User: What is the target?

Reply: It is an ATP-dependent DNA ligase from an Acidobacteriota bacterium, possibly just one domain of it. The binder is a nanobody, numbered sequentially along its chain. All structures and binding effects here are computed, not observed.

User: Here are the sequences.

Target: MTHTCFVCGWSEPRGSRPFFAALLLGIPDEQGELRYVGRVASGFTDAQLGLVWKQLQALKSRTSPLAVIPETKERAHWVKPKLAVRVQFSGWMKDGRLRRPVFEGLEIDARRERAHKERSAIAADATRRD

Starting nanobody: EVQLLESGGGLVQPGGSLRLSCAASGRTLSLLIMGWFRQAPGKGREFVATIILILGSTYYGDSVKGRFTISRDNSKNTAYLQMNSLRAEDTAVYYCAASETFGRYISDPNEYEYWGQGTQVTVSS

Predicted starting complex, target first:
């Protein structure tokens, strides 16, 4: 199963892991308020960790964007929700959280790739007509 | 940067319909939300409707639920507001709004970064 989530924050890393331990994820509810749906800690390449970290630094916020702030073991750092991420998961837990979420990528990167393919297809079609 | 251009306003009789359009241009791939606010003379800006572009989820102000429908085109660069069963109290300047960030309260105009110039809607017998 795959779902698009908004990055609401990150958790402080432990041990030798650089940048962040996990992204804290939210999904809008029926009122448009962000509901916490869990954390994603896996599925990042080393390059993606650094790129996401750089973007998070520009989005730092003193206040949580989440309607209900979750309790976390690691210290949470909040961000303005701008990054949308695709997450693979194995189902919904009883409390409404994602079961075993895995990072698949930034939504903006998928949109840019689709837009590029569409321009290439249009150009190829126009050449064929001539 | 993003620019918003509204169209479709005008004069209509009570019970009539209008369709507003908002075309976004510039770096539009980063937009997360597009919506509509309205302002009647002597009043503050009222939330009308918003769509979350990547999800398609829609949200409405209580005064317009069941009568207005917000939608988007396939490119996610244009938002539409279909206004049915119009009433005199719907008379206002309608503003398109958009943001690259998802605000804490989707009905709060301060959560929107970009604004159009507005289009007048007048409902009069």
């Amino acid at each position: 199963m795959t779902h698009t989530c908004f990055v609401c924050g990150w958790s402080e890393p432990r041990g030798s892991r650089p940048f962040f331990a996990a992204l804290l994820l939210g999904i809008p509810d029926e009122q448009g308020e962000l509901r916490y749906v869990g954390r994603v800690a896996s599925g990042f390449t080393d390059a993606q960790l650094g790129l996401v970290w750089k973007q998070l630094q520009a989005l730092k916020s003193r206040t949580s964007p989440l309607a209900v702030i979750p309790e976390t073991k690691e210290r949470a750092h909040w961000v303005k929700p701008k990054l949308a991420v695709r997450v693979q998961f194995s189902g919904w837990m009883k409390d409404g959280r994602l079961r075993r979420p895995v990072f698949e990528g930034l939504e903006i990167d998928a949109r840019r790739e689709r837009a590029h393919k569409e321009r290439s297809a249009i150009a190829a079609d126009a050449t064929r007509r001539d | 940067e993003v620019q918003l251009l509204e169209s479709g306003g005008g004069l209509v009789q009570p019970g009539g319909s209008l369709r507003l359009s908002c075309a976004a241009s510039g770096r539009t791939l980063s937009l997360l939300i597009m919506g509509w606010f309205r302002q009647a003379p002597g009043k503050g800006r009222e939330f009308v409707a918003t769509i979350i572009l990547i999800l398609g989820s829609t949200y409405y102000g209580d005064s317009v639920k069941g009568r207005f429908t917000i939608s988007r085109d396939n490119s996610k660069n244009t938002a539409y507001l279909q206004m049915n069963s119009l009433r005199a109290e719907d008379t206002a300047v309608y503003y398109c709004a958009a943001s690259e960030t998802f605000g804490r309260y989707i009905s709060d105009p301060n959560e929107y970064e970009y604004w159009g110039q507005g289009t007048q809607v007048t409902v009069s017998s």

Where is the site?

Reply: It spans target strands bearing Thr4, Phe6, Pro28 and Leu34, loops around Gln31, Pro65 and Lys82, and a helical stretch including Arg111. Each mutant is compared with the parent, the best design so far.

User: Would ordering phenylalanine in place of Leu32, with glutamine in place of Arg104, give me a better binder?

Reply: No, a far worse one is predicted. In the parent, Leu32 in CDR1 rests against the target's Phe6 and Lys82, and Arg104 in CDR3 hydrogen-bonds to the backbone of target Ser64. The mutant has no reliable modelled placement, and either mutation could be responsible.

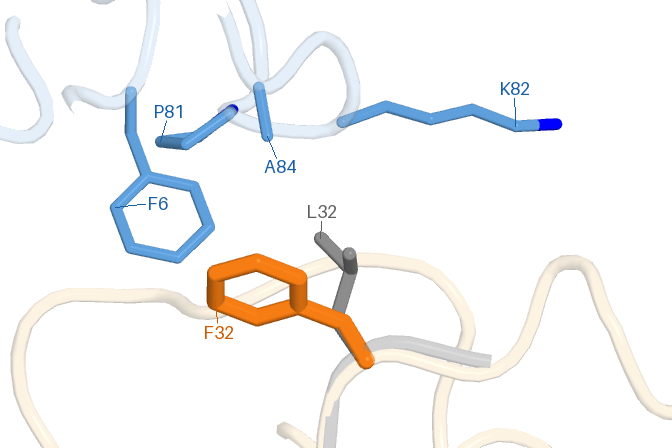
Phenylalanine in place of Leu32, overlaid on the parent's pose near target Phe6 and Lys82, with the old side chain gray, the new one orange and target residues blue. Here and below, any dashes link polar atoms that lie close in one sampled model; some don't hold up in repeat predictions, and the text doesn't count them.

User: Should I worry about tyrosine in place of both Leu32 and Glu100?

Reply: Yes, binding is predicted to worsen greatly, again without a trustworthy pose. A ring might crowd the leucine's spot, and tyrosine cannot reproduce the salt bridge from Glu100 in CDR3 to target Lys82.

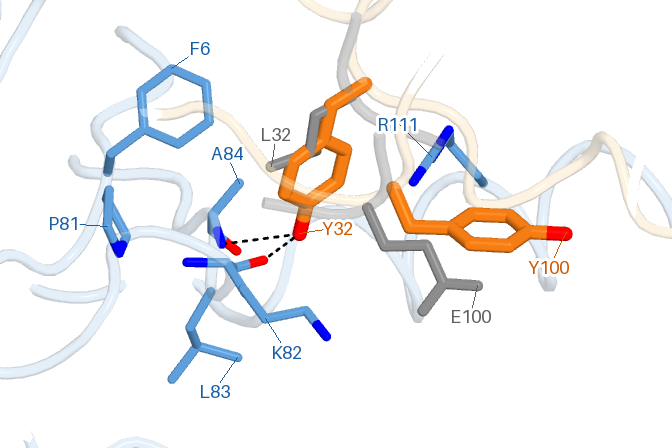
Tyrosine in place of Leu32 and Glu100, with target Phe6, Pro81 and Lys82.

User: Briefly, what is the expected effect of serine in place of Leu29?

Reply: It is expected to diminish binding. This CDR1 position keeps its backbone hydrogen bond to target Arg111 but stops packing against Arg112. Serine is probably too small and polar to cover that arginine's hydrocarbon stem.

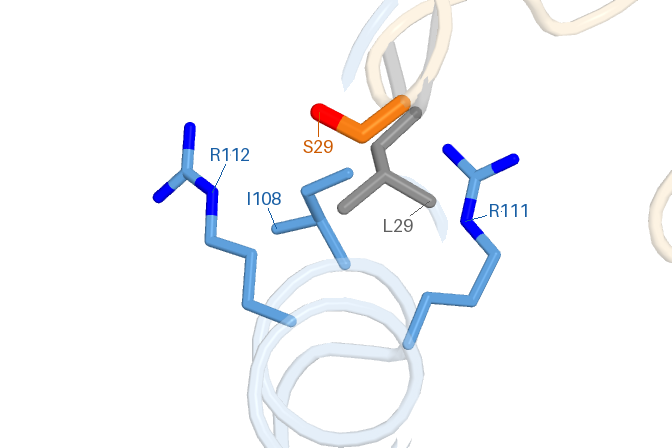
Serine in place of Leu29, with target Ile108, Arg111 and Arg112.

User: How does tyrosine in place of Leu32, on its own, affect the bound state?

Reply: The modelled bound state is greatly destabilised, and no dependable pose emerges. This mutation is therefore damaging even with Glu100 intact. All the mutants with a ring here fare similarly, suggesting limited room beside target Phe6 and Lys82.

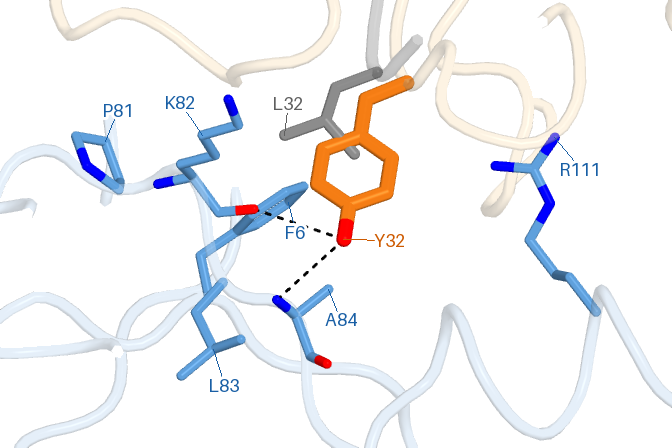
Tyrosine in place of Leu32, with target Phe6, Lys82 and Ala84.

User: Is the binder improved by isoleucine in place of Leu32?

Reply: The predictions say so, and this becomes the parent. Isoleucine keeps the contact with target Phe6 and gives up Lys82, while the binder's Arg104 gains a salt bridge to target Glu33. A compact, differently branched side chain may let the loops settle better, though the local contacts alone don't explain the gain.

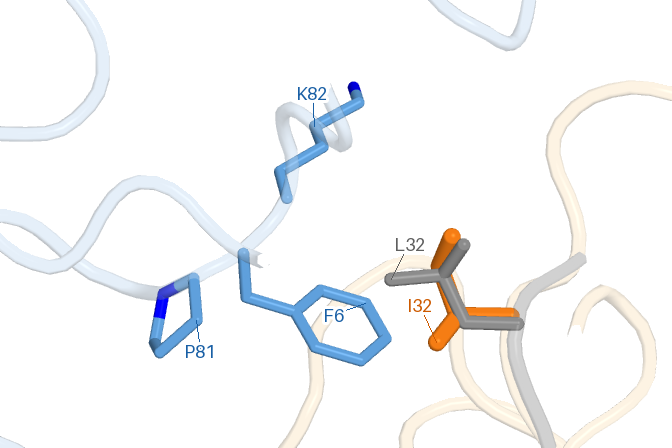
Isoleucine in place of Leu32, with target Phe6, Pro81 and Lys82.

User: With valine in place of Ile52 and histidine in place of Tyr59, is the nanobody a weaker or stronger partner?

Reply: Apparently neither: predicted binding is about the same, so the parent stays. Both sit in CDR2. The shorter valine holds target Phe6 but loses Pro28. Tyr59 hydrogen-bonds to the backbone of target Asp29 and lies along Glu30 to Gly32, whereas histidine bonds to the Glu30 backbone and packs only against Gly32. Some trimming seems tolerable here.

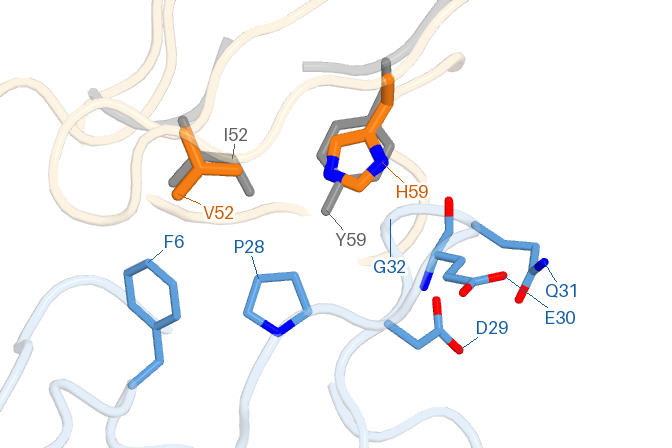
Valine in place of Ile52 and histidine in place of Tyr59, with target Phe6, Pro28 and Asp29 to Gly32.

User: Would I get a better binder with asparagine in place of Ile106?

Reply: No, the prediction is far worse. Ile106 in CDR3 covers target Gly32, which asparagine only grazes, and the binder's Arg104 loses its salt bridge to Glu33. Glycine leaves a flat patch of exposed backbone, and the isoleucine may both fit it and steady CDR3.

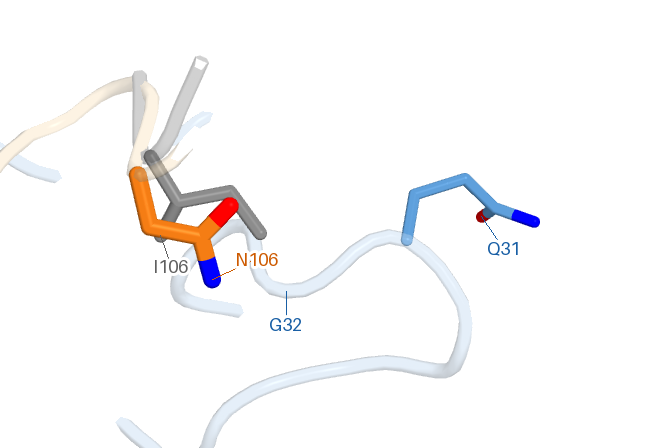
Asparagine in place of Ile106, with target Gln31 and Gly32.

User: Is there cause for concern with isoleucine in place of Leu29 and tyrosine in place of Phe102?

Reply: No, they should enhance predicted binding, and both are carried forward. Ile29 retains the leucine's contacts and adds packing against target Ile108 and Arg111. In CDR3, Tyr102 keeps the ring's contacts with target Phe6, Pro28, Gly32 and Leu34, and the backbone hydrogen bond with Pro81. It also packs against Pro81 and hydrogen-bonds to the Gly32 backbone, presumably through its hydroxyl. Either mutation, or both, may supply the gain.

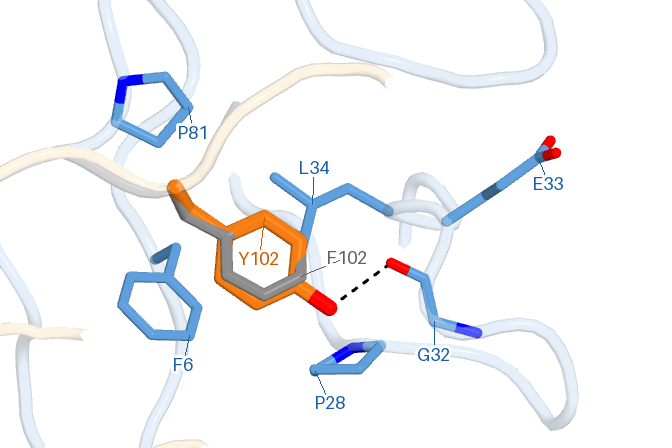
Tyrosine in place of Phe102, with target Phe6, Pro28, Gly32, Leu34 and Pro81.

User: In short, what should I expect from asparagine in place of Tyr102?

Reply: A large drop in predicted binding. Of the tyrosine's contacts, only packing on target Phe6 and the backbone bond with Pro81 survive. The binder's Arg104 also trades its Glu33 salt bridge for a bond to the target's Ala67 backbone, and Thr101 reaches Pro81. A small amide probably leaves this largely hydrophobic pocket underfilled.

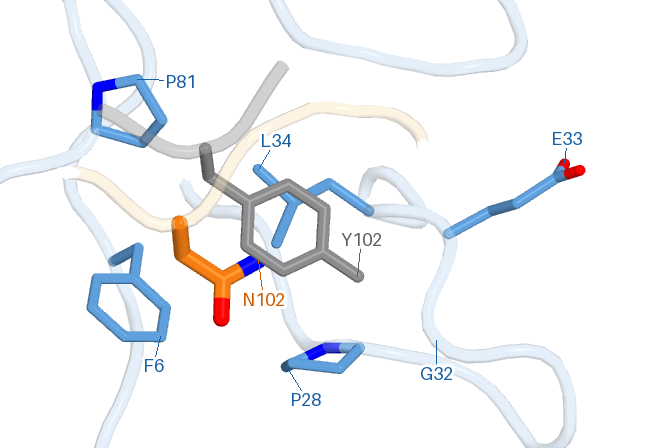
Asparagine in place of Tyr102, with target Phe6, Pro28, Gly32, Leu34 and Pro81.

User: How would you characterise the impact of alanine in place of Leu31 on the bound state?

Reply: It is predicted to be destabilised. Leu31 in CDR1 hydrogen-bonds to target Arg111 through its backbone, yet alanine makes no lasting contact. The binder's Ile29 also lets go of Ile108 and Arg111, and its Arg72 comes near the like-charged Arg111. Since alanine has the same backbone, the leucine side chain probably holds the loop in shape.

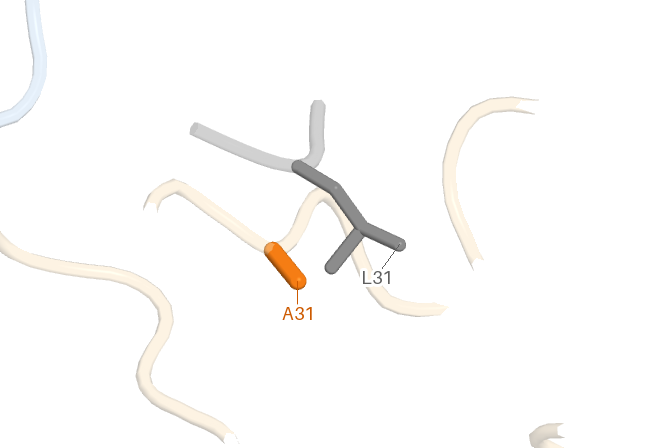
Alanine in place of Leu31, with no target residue close enough to draw.

User: Does glycine in place of Ile54 improve the binder?

Reply: It appears not; modelled binding worsens sharply. Ile54 in CDR2 links the target's strand, at Phe6, to its helix, at Glu107 and Arg111. Glycine loses Phe6 and scarcely reaches the other two, likely leaving a gap and a looser loop. The binder's Ile29 also loses Ile108, and Arg104 its salt bridge.

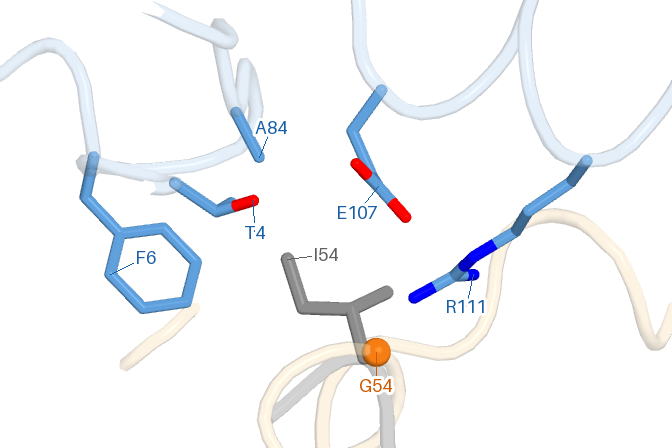
Glycine in place of Ile54, with target Phe6, Glu107 and Arg111.

User: Is the mutant with leucine in place of Tyr102 and arginine in place of Tyr105 a weaker or stronger partner?

Reply: Weaker, by prediction. Leucine keeps target Phe6, Leu34 and the Pro81 backbone bond, but loses the other packing and the bond to Gly32. In CDR3, Tyr105 lies against target Glu33. Arginine forms a salt bridge there, but the binder's Arg104 loses its own, along with its contact with target Pro65. The bridge thus merely changes hands while the pocket seems less well filled.

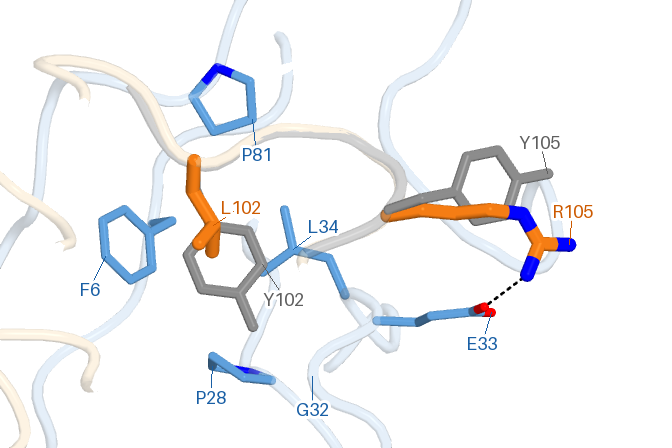
Leucine in place of Tyr102 and arginine in place of Tyr105, with target Phe6, Pro28, Glu33 and Leu34.

User: Would ordering tryptophan in place of Tyr59, with tyrosine in place of Ile106, get me a better binder?

Reply: No, a worse one is expected. Tryptophan reaches target Pro28 and shifts the backbone hydrogen bond from Asp29 to Glu30. Tyr106 still covers target Gly32 and adds a bond to the Gln31 backbone. However, the binder's Tyr102 stops packing against Gly32 and Pro81, so the added bulk may nudge it out of position.

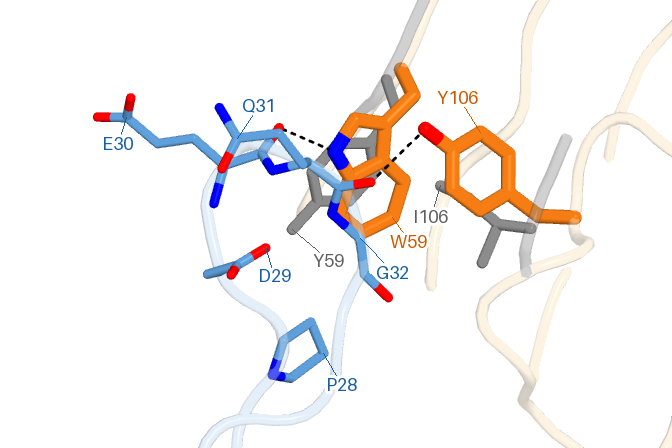
Tryptophan in place of Tyr59 and tyrosine in place of Ile106, with target Pro28 to Gly32.

User: Should I worry about glycine in place of Ser30 and isoleucine in place of Thr101?

Reply: No, binding is predicted to improve, making this the parent. Ser30 in CDR1 has no stable target contact, and glycine just brushes Ile108 and Arg111. In CDR3, Thr101 touches target Lys80 and Lys82, while isoleucine touches Lys80 and Pro81, plausibly suiting the nonpolar proline ring. The binder's Ile32 regains Lys82, its Ile29 loses Ile108, and its framework Lys76 moves away from the like-charged target Arg114. Neither mutation can be credited alone.

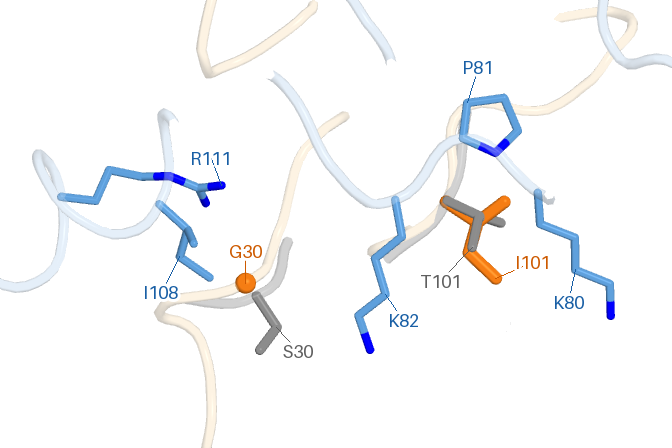
Glycine in place of Ser30 and isoleucine in place of Thr101, with target Lys80, Pro81, Lys82, Ile108 and Arg111.

User: Briefly, what is the expected effect of proline in place of Gly30 and isoleucine in place of Leu55?

Reply: They are expected to diminish binding. In CDR2, isoleucine keeps target Pro28 but swaps Thr4 for Phe6. Proline packs against target Ile108, yet the binder's Ile29 and Leu31 both lose their backbone bonds to Arg111. Proline's rigidity may distort CDR1, though the two effects aren't separated.

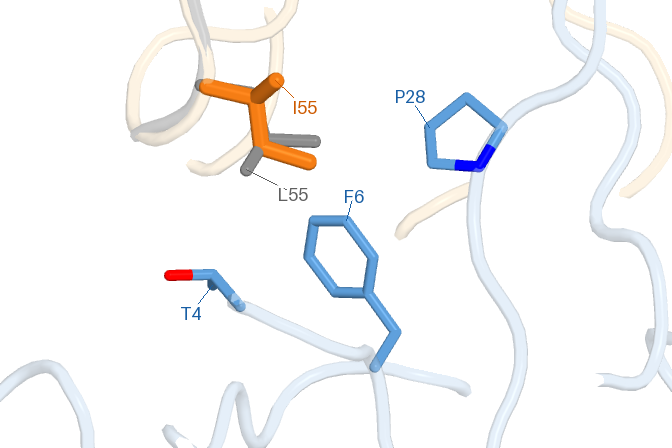
Isoleucine in place of Leu55, with target Thr4, Phe6 and Pro28.

User: Which design is best overall?

Reply: The one carrying Ile29, Gly30, Ile32, Ile101 and Tyr102. It is predicted to bind far better than the start, with a confidently modelled interface.

Final nanobody: EVQLLESGGGLVQPGGSLRLSCAASGRTIGLIIMGWFRQAPGKGREFVATIILILGSTYYGDSVKGRFTISRDNSKNTAYLQMNSLRAEDTAVYYCAASEIYGRYISDPNEYEYWGQGTQVTVSS

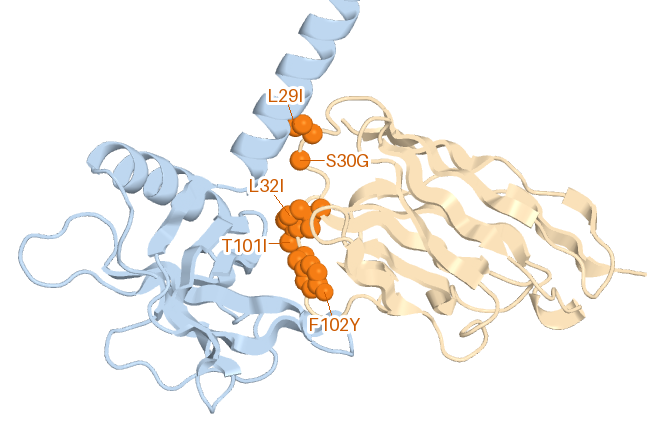
The final complex, with the target pale blue, the binder pale orange and side chains that differ from the start as orange spheres.

User: What does this target want from a binder?

Reply: The predictions favor hydrophobic cover around target Phe6: a compact isoleucine at binder position 32, isoleucine at 54 reaching to the helix, and tyrosine at 102 filling the pocket and bonding to the target's Gly32 backbone. Branched hydrophobic residues at 29 and 31 appear to keep CDR1's backbone bonded to target Arg111, while Ile106 covers Gly32. The best design also has Gly30 and Ile101, and pairs Glu100 with target Lys82 and Arg104 with target Glu33. Positions 52 and 59 seem to accept modest trimming.

The predictions disfavor rings at 32 and small or polar replacements at 29, 31, 54, 102 and 106. Less certainly, because each comes from a paired mutant, they disfavor proline at 30, leucine at 102 and extra bulk at 59 and 106.